# Side-chain edits to an antibody Fv against a MarR family regulator

The target is a MarR family winged helix-turn-helix transcriptional regulator from *Longimicrobium* sp., or possibly one domain of it.

Target sequence: MNEPVTRSVSLPVSPEQRAAVALGRVVHRTMYRMEQLLKPYGLTPTQYNVLRILNGAGAEGLCGTDIGGRLLSPVPDMTRLLDRMAEAGLLVRERDPRQRRLVRARLTDAGRQMLLDTTPVVDGLHKQQFRRFAPEQVEMLRSLLELFDDSESPAAA

Starting Fv: VH: QVQLQQSGPELVKPGASVKISCKASGYDFTSFLMNWVKQRPGQGLEWIGRILPEFEFANYSEKFKGKATLTADKSSSTAYMHLSSLTSVDSAVYFCARLGASRKGGPYIDYWGQGTSVTVSS VL: DILLTQSPAILSVSPGERVSLSCRASQSVSKSLHWYQQRTNGSPRPLIKYAKTLDSGIPSRFSGSGSGTDFTLNINSVESEDIADYFCQQRYGDLATFGAGTKLELK

Co-folded model of the target and the binder:
């Protein structure tokens, strides 16, 4: 018979653990807020980022592997994500004329407009989140986070 | 079921100000961008600006900066446009209009208020 | 700014006629062009979005075509309820702009 414990264990909390928990809380809350703000448009934060990535790629578009490599986190089923966006009319998927096995995604006018109309919403959230920060503090935070992310540091290379 | 109900007609003197209301119902007011549009006969329709009520984050056409101020009251689901220093060129019908999205295709302006006539008498 | 030129300014028709309303942009707006109907003393309502997609509840007698700079709104058999002003709008550029409209009236 398994019984719940009746006594807790004292676990010291390091400054690194406090920082990690704070970072996790901010990321989770930001993503939740972004989801709620984009939901009326039928758009997820990941889909918004796909629109940004495709807009930057221009008229030739990108294949799913290239899109996936540019996203902030892995997407388990990139093909399904892109197919859902195509069903919503935000992009088209077309075989590459030079490499017929390669499928490229390109923005539609609706996708471009979705990005243009939702970017102020996303910008509004970011301005709200940083309203108590001076510009130099925002830049300091960015630099510290990049130091944390060794994959972007030249010293880690 | 989405409805945008605007305040009634305004007759004002030059130099005065007016505040037009747009009460929304039938949807989540705070999450949709609200646009404002000016209509004068022979001038067509002009986009004034838009506001996201959740944060009161507004963007304006350059022509209307300093003329129009957009605000929102989340508790009453009401958007407002304040027009200052009125002159005869400000005499128009003003519309609020929601930016929405369909299940297919991209965003578009899907619902309009009935309009508010503003007349600036000399 | 992207200018939208609508023609004709006024179009007089009999019920049952086919009509075509033109909207020409000063530069390409791709397919980011929308059509609105405004009846006398009414507010605009969406008819066609993204050049050719009918909005929900719009009768199939309405259709849109075009891309780039030249766009057309068609009504294949005008009914009395179609008497209204028709405006095009582009949202491709930094500043959304509207045409001056076409007034559709009965002979």
């Amino acid at each position: 018979m398994n019984e719940p414990v009746t006594r807790s264990v004292s676990l010291p909390v390091s400054p690194e653990q406090r920082a990690a928990v704070a970072l996790g809380r901010v990321v989770h809350r930001t993503m939740y807020r972004m989801e709620q703000l984009l939901k009326p448009y039928g758009l997820t934060p990941t889909q918004y980022n796909v629109l940004r990535i495709l807009n930057g790629a221009g008229a030739e578009g990108l294949c799913g592997t290239d899109i996936g490599g540019r996203l902030l986190s892995p997407v388990p089923d990139m093909t399904r994500l892109l197919d859902r966006m195509a069903e919503a009319g935000l992009l088209v998927r077309e075989r590459d004329p030079r490499q017929r096995r390669l499928v490229r995604a390109r923005l539609t006018d609706a996708g471009r407009q979705m990005l243009l109309d939702t970017t102020p919403v996303v910008d509004g959230l970011h301005k709200q989140q940083f309203r108590r920060f001076a510009p130099e503090q925002v830049e300091m935070l960015r630099s510290l986070l990049e130091l944390f992310d060794d994959s972007e540091s030249p010293a880690a290379a | 079921q989405v409805q945008l109900q605007q305040s009634g007609p305004e007759l004002v003197k030059p130099g005065a100000s007016v505040k037009i209301s747009c009460k929304a119902s039938g949807y989540d007011f705070t999450s949709f961008l609200m646009n404002w549009v000016k209509q004068r006969p022979g001038q067509g329709l002009e986009w004034i600006g838009r506001i996201l009520p959740e944060f009161e984050f507004a963007n304006y056409s350059e022509k209307f900066k300093g003329k129009a101020t957009l605000t929102a009251d989340k508790s009453s689901s009401t958007a407002y446009m304040h027009l200052s220093s009125l002159t005869s060129v400000d005499s128009a019908v003003y519309f609020c209009a929601r930016l929405g999205a369909s299940r297919k295709g991209g965003p578009y302006i899907d619902y309009w208020g009935q309009g508010t006539s503003v007349t600036v008498s000399s | 700014d992207i200018l939208l030129t609508q023609s004709p300014a006024i179009l007089s028709v009999s019920p049952g006629e086919r009509v075509s309303l033109s909207c020409r942009a000063s530069q390409s707006v791709s397919k980011s062009l929308h059509w609105y109907q405004q009846r006398t003393n009414g507010s605009p309502r969406p008819l066609i979005k993204y050049a050719k997609t009918l909005d929900s509840g719009i009768p199939s007698r309405f259709s849109g075509s075009g891309s780039g700079t030249d766009f057309t709104l068609n009504i294949n058999s005008v009914e009395s309820e179609d008497i209204a002003d028709y405006f095009c709008q582009q949202r491709y550029g930094d500043l959304a702009t509207f045409g001056a409209g076409t007034k559709l009236e009965l002979k």

The site is mostly helical and spans target residues Arg33 to Gly42, Ala88 to Leu90, and Asp109 to Gln128. Antibody residues are marked heavy or light and numbered sequentially along each chain; unmarked residues belong to the target. All structures and binding effects described here are computed, not measured. Each variant is made from, and compared with, the best design so far, called the incumbent.

## Heavy Phe32Tyr and light Asp94Val

Heavy Phe32Tyr with light Asp94Val is a better predicted binder and becomes the incumbent. Heavy residue 32, in CDR-H1, rests on Pro40 with either ring, while light residue 94, in CDR-L3, has no stable contact before or after. Tyr41 gains a backbone hydrogen bond with heavy Leu33 and packing from heavy Leu99, although heavy Arg50 loses its salt bridge to Asp117. Closer engagement of Tyr41 may account for the gain.

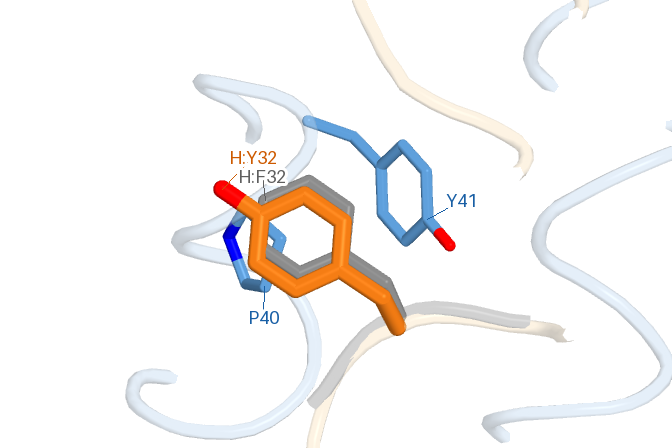
Heavy Phe32Tyr beside Pro40 and Tyr41, with the old side chain gray, the new one orange and target residues blue. These views use one predicted model apiece and draw its polar contacts as dashes; the text counts only contacts that most of the models share.

## Heavy Ser31Asp/Gly105Ala

This pair is expected to reduce affinity sharply and is discarded. In the incumbent, heavy Ser31 only grazes the helix around Pro40, and heavy Gly105, in CDR-H3, forms a main-chain hydrogen bond with Ala88. The variant cannot be placed reliably on the target, so its contacts offer no explanation.

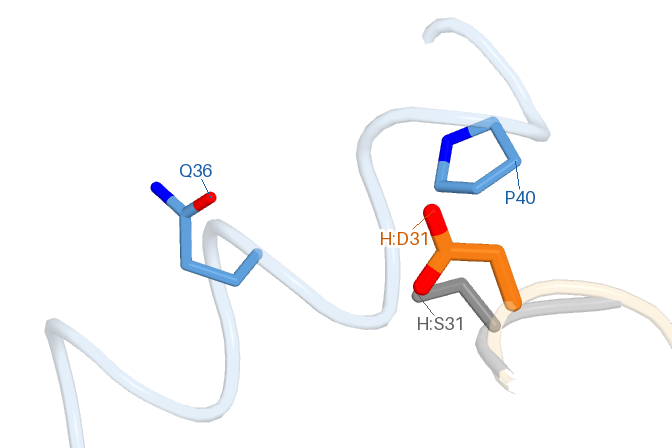
Heavy Ser31Asp with Gln36 and Pro40.

## Heavy Leu52His/Phe57Ile/Lys104Arg and light Arg91Lys

Predicted binding is improved, and all four edits are carried forward. The pose shifts. In CDR-H2, heavy residue 52 leaves Val121 to pack against Leu37 and Pro40, hydrogen bonding to the Leu37 backbone as leucine's side chain cannot. Heavy residue 57 moves from Pro120, Asp123, Gly124 and Lys127 to Val121, Gly124, Leu125 and Gln128, a less charged surface that plausibly suits isoleucine.

Heavy residue 104 stays peripheral, and light residue 91 keeps its Asp117 salt bridge but releases Gln113. CDR-H1 gives up several contacts while reaching Lys39 through heavy Asp28 and heavy Ser31. No one edit can be credited.

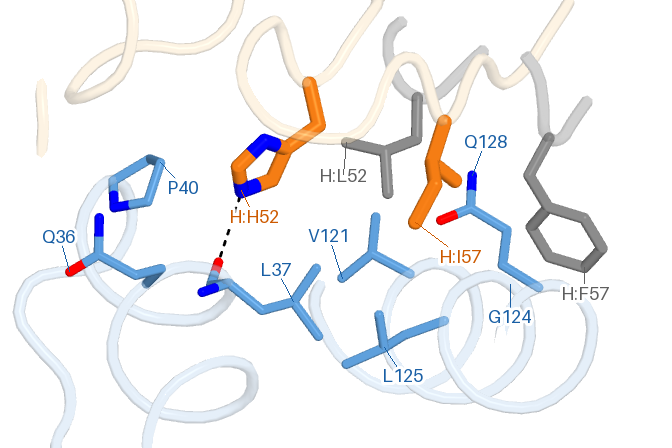
Heavy Leu52His/Phe57Ile with Leu37, Pro40, Val121, Gly124, Leu125 and Gln128.

## Heavy Ser31Asn/Tyr32Ala/Leu33Arg and light Gly93Ile

These edits bring a large predicted loss and are dropped. In the incumbent, heavy Ser31 hydrogen bonds to Lys39, heavy Tyr32 brushes Pro40, heavy Leu33 lies against Pro40 and Tyr41, and light Gly93 makes a backbone hydrogen bond with Gln113. No trustworthy pose emerges for the variant. Placing a charged arginine against two rings is one possible cause.

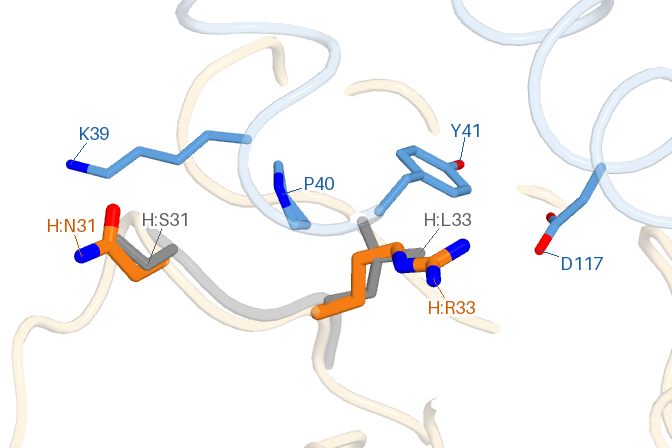
Heavy Ser31Asn/Leu33Arg, laid onto the earlier pose, with Lys39, Pro40, Tyr41 and Asp117.

## Heavy Ser31Asp

On its own, heavy Ser31Asp scores above the incumbent and replaces it. The hydrogen bond to Lys39 becomes a salt bridge, while heavy Asp28 loses its own bridge to that lysine. Position 31 appears to be the better place for the negative charge. The earlier variant with this edit also carried heavy Gly105Ala and preceded the shift toward Lys39, either of which could explain the contrast.

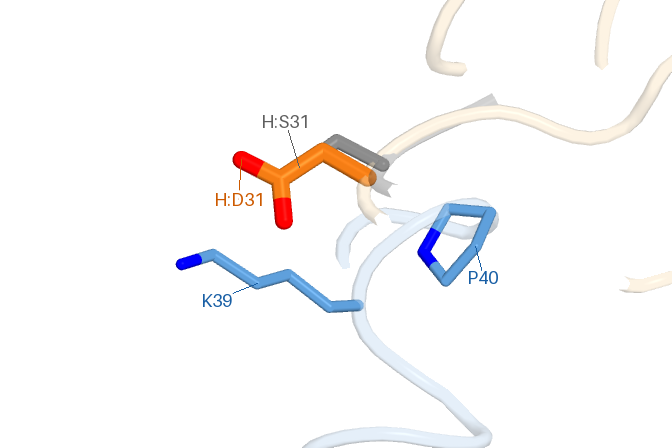
Heavy Ser31Asp with Lys39 and Pro40.

## Heavy Phe55Leu/Ile57Thr/Ala101Ser

The triple variant is a far poorer predicted binder, and the incumbent stands. Heavy Phe55 had packed against Arg33, Gln36, Leu37 and Leu125, and heavy Ile57 against Val121, Gly124 and Leu125; heavy Ala101 had scarcely reached Pro40. The new pose is too uncertain to interpret, but shrinking both CDR-H2 side chains may leave the hydrophobic patch poorly covered.

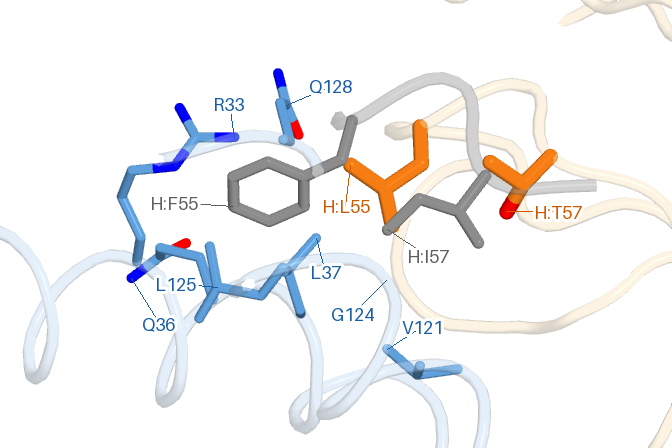
Heavy Phe55Leu/Ile57Thr with Arg33, Gln36, Leu37, Val121, Gly124, Leu125 and Gln128.

## Heavy Phe55Tyr/Arg103Leu and light Ser28Thr/Tyr92Trp

Predicted binding is essentially unchanged, so none of these edits is kept. Heavy Tyr55 preserves the phenylalanine's contacts and adds a hydrogen bond to the Arg33 backbone. Heavy residue 103, formerly just brushing Ala88, now packs against Gly42, Leu43 and Ala88. Light Trp92 adds Asp109 to the tyrosine's partners, Gln113 and Leu116, and light residue 28 remains unengaged. The additional contacts yield no net predicted benefit.

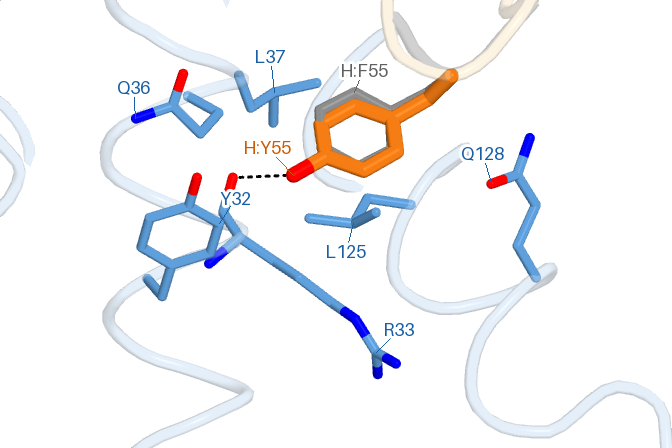
Heavy Phe55Tyr with Arg33, Gln36, Leu37, Leu125 and Gln128.

## Heavy Ala101Leu/Gly105Ala/Pro107Leu

These three CDR-H3 edits are expected to enhance affinity and enter the incumbent. Heavy residue 101, previously at the margin of Pro40, now reaches Tyr41, against which heavy Leu107 packs as the proline did. Heavy residue 105 exchanges a glancing contact with Ala110 for a main-chain hydrogen bond with Ala88 and packing on Ala88 and Leu90. Light Ser30 and light Tyr92 also gain hydrogen bonds to Asp109. The added nonpolar surface probably fits Tyr41 and Leu90 well, though the three contributions cannot be separated.

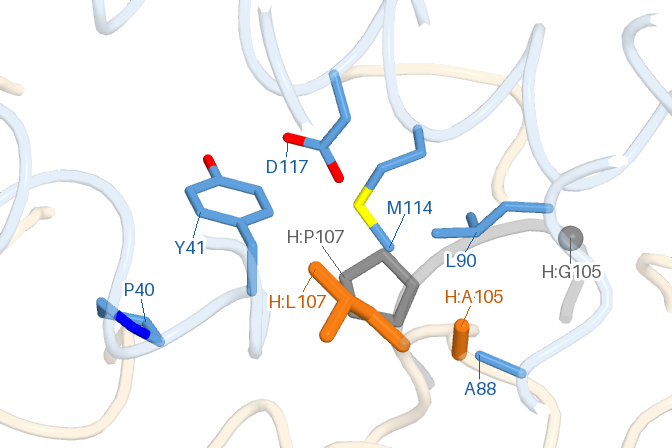
Heavy Gly105Ala/Pro107Leu, with the old binder laid onto the new pose, near Tyr41, Ala88, Leu90 and Met114.

## Heavy Asp31Glu/His52Ile

The pair scores far below the incumbent and is set aside. Heavy Glu31 retains the Lys39 salt bridge, but heavy Ile52 contacts Val121 instead of Leu37 and Pro40 and cannot supply histidine's hydrogen bond. Heavy Ile57 also loses Gly124 and Gln128. Since the charge pair survives, position 52 is the likelier source of the loss.

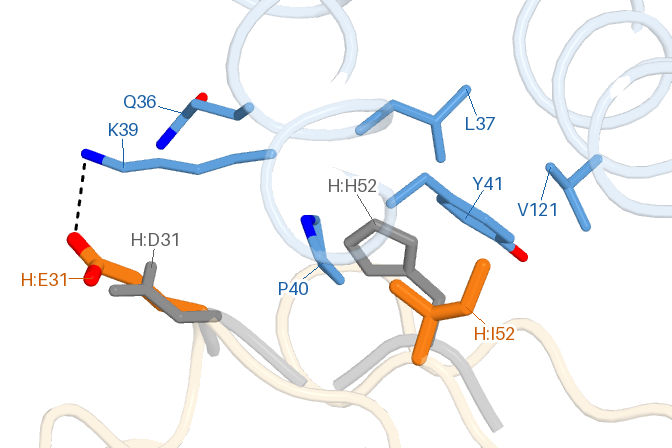
Heavy Asp31Glu/His52Ile with Leu37, Lys39, Pro40 and Val121.

## Heavy Tyr32Phe/His52Tyr/Ala105Val

Predicted binding is greatly reduced, leaving the incumbent in place. Heavy residue 32 stays marginal to Pro40. Heavy Tyr52 keeps histidine's contacts and adds a hydrogen bond to the Gln36 backbone, whereas heavy Val105 loses both Ala88 and Leu90. Light-chain hydrogen bonds to Asp109 and Gln113 also disappear. Branched valine may fit poorly where alanine sits, or the larger ring at heavy position 52 may disturb the wider interface.

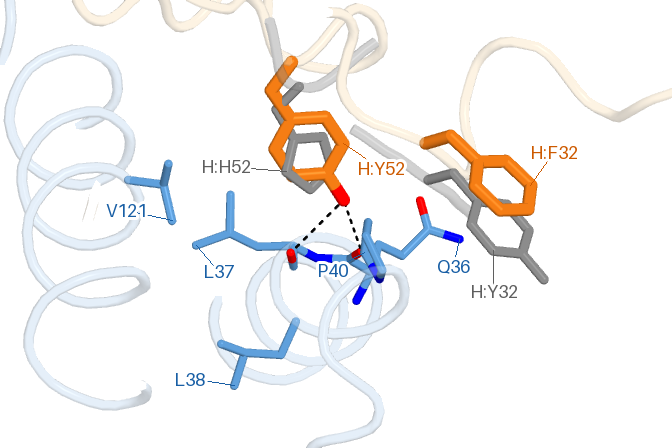
Heavy Tyr32Phe/His52Tyr with Gln36, Leu37, Pro40 and Val121.

## Heavy Phe55Leu and light Ser30Thr/Gly93Gln/Val94Arg

A steep predicted loss follows, and the variant is not retained. Heavy Leu55 contacts only Leu37 and Val121, giving up Arg33, Gln36, Leu125 and the backbone hydrogen bond with Gln128. Light Thr30 loses serine's hydrogen bond to Asp109, light residue 93 remains peripheral, and light Arg94 meets Gln113 where valine lay against Asp117 and Pro120. Both variants with heavy Leu55 fare badly while the one with tyrosine holds level, suggesting a preference for an aromatic ring, although each includes other edits.

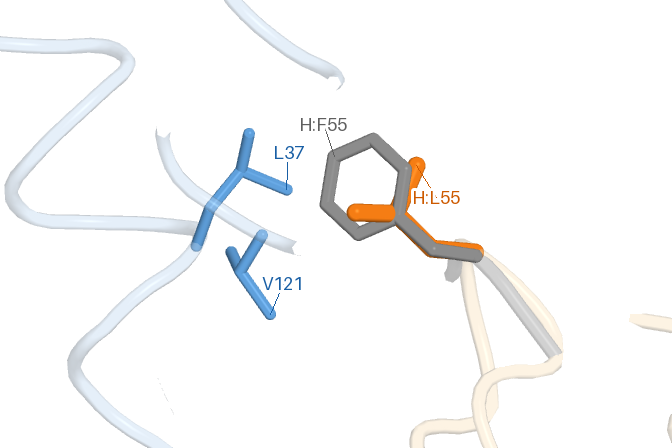
Heavy Phe55Leu, with the old binder laid onto the new pose, beside Leu37 and Val121.

## Light Ser32Asn/Asp55Met

This variant scores about level with the incumbent, which is retained. Light residue 32, in CDR-L1, switches its hydrogen bond from Gln113 to Asp109, and the light Gly93 backbone picks up Gln113. Light residue 55, in CDR-L2, has no lasting contact in either form. One polar arrangement seems to substitute for another.

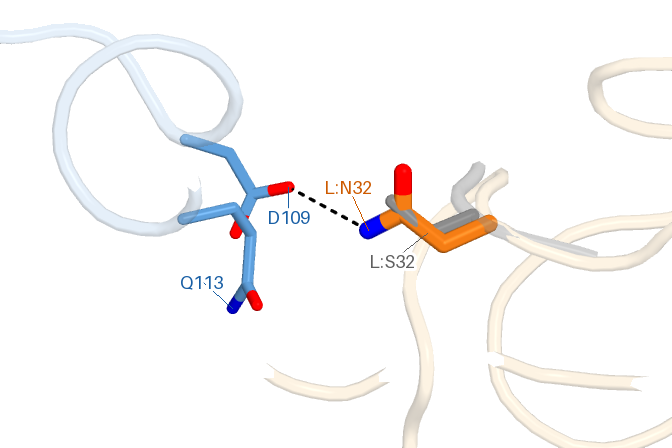
Light Ser32Asn with Asp109 and Gln113.

## Heavy Arg103Lys and light Lys52Ser

Neither a predicted gain nor a loss results, and the edits are not adopted. Heavy residue 103 gives up only a faint contact with Ala88, and light residue 52 engages the target neither before nor after. Their marginal location probably explains the indifference.

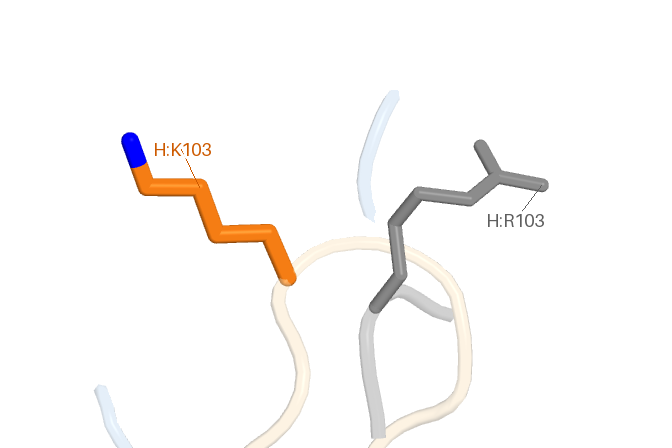
Heavy Arg103Lys, with no target residue close enough to be drawn.

## Heavy Asp31Val/His52Leu/Ile57His

The combination is a much poorer predicted binder, adopts a different pose and is discarded. Heavy Val31 cannot form the Lys39 salt bridge. Heavy Leu52 packs against Pro40 and Tyr41 without the hydrogen bond to Leu37. Heavy His57 contacts Pro120, Val121 and the Asp117 backbone, abandoning Gly124, Leu125 and Gln128. Exchanging polar and nonpolar character at three positions plausibly undoes their fit to the site.

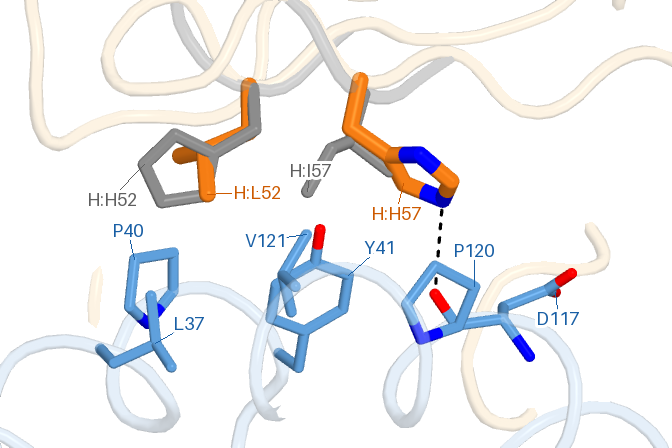
Heavy Asp31Val/His52Leu/Ile57His's edits at positions 52 and 57, with the old binder laid onto the new pose, near Leu37, Pro40, Tyr41, Asp117, Pro120 and Val121.

## The final design and the preferences of the site

The best design carries heavy Ser31Asp/Phe32Tyr/Leu52His/Phe57Ile/Ala101Leu/Lys104Arg/Gly105Ala/Pro107Leu and light Arg91Lys/Asp94Val. It is a far better predicted binder than the starting Fv, with a confidently modelled interface.

Final Fv: VH: QVQLQQSGPELVKPGASVKISCKASGYDFTDYLMNWVKQRPGQGLEWIGRIHPEFEIANYSEKFKGKATLTADKSSSTAYMHLSSLTSVDSAVYFCARLGLSRRAGLYIDYWGQGTSVTVSS VL: DILLTQSPAILSVSPGERVSLSCRASQSVSKSLHWYQQRTNGSPRPLIKYAKTLDSGIPSRFSGSGSGTDFTLNINSVESEDIADYFCQQKYGVLATFGAGTKLELK

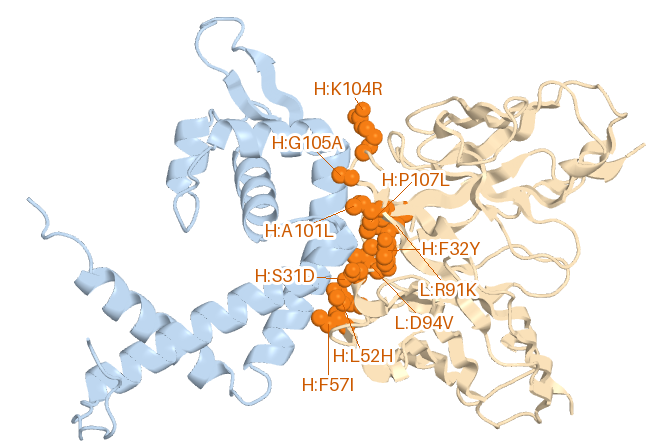
The final complex, with the target pale blue, the binder pale orange and side chains that differ from the start as orange spheres.

The predictions favor a hydrophobic center: an aromatic ring at heavy 55 against Leu37 and Leu125, isoleucine at heavy 57 along Val121 to Gln128, leucines at heavy 33, 101 and 107 around Tyr41, and a small alanine at heavy 105 against Ala88 and Leu90. Around it, they favor aspartate at heavy 31 for Lys39 and histidine at heavy 52 for the Leu37 backbone. The modelled interface also pairs Asp117 with positive charges at heavy 50 and light 91, and Asp109 and Gln113 with hydroxyl groups at light 30, 32 and 92.

Only the benefit of heavy Asp31 is isolated, so the other preferences are inferences. On that basis, the predictions argue against replacing heavy His52, shrinking heavy Phe55, making heavy 33 or 57 polar, or enlarging heavy 105 beyond alanine.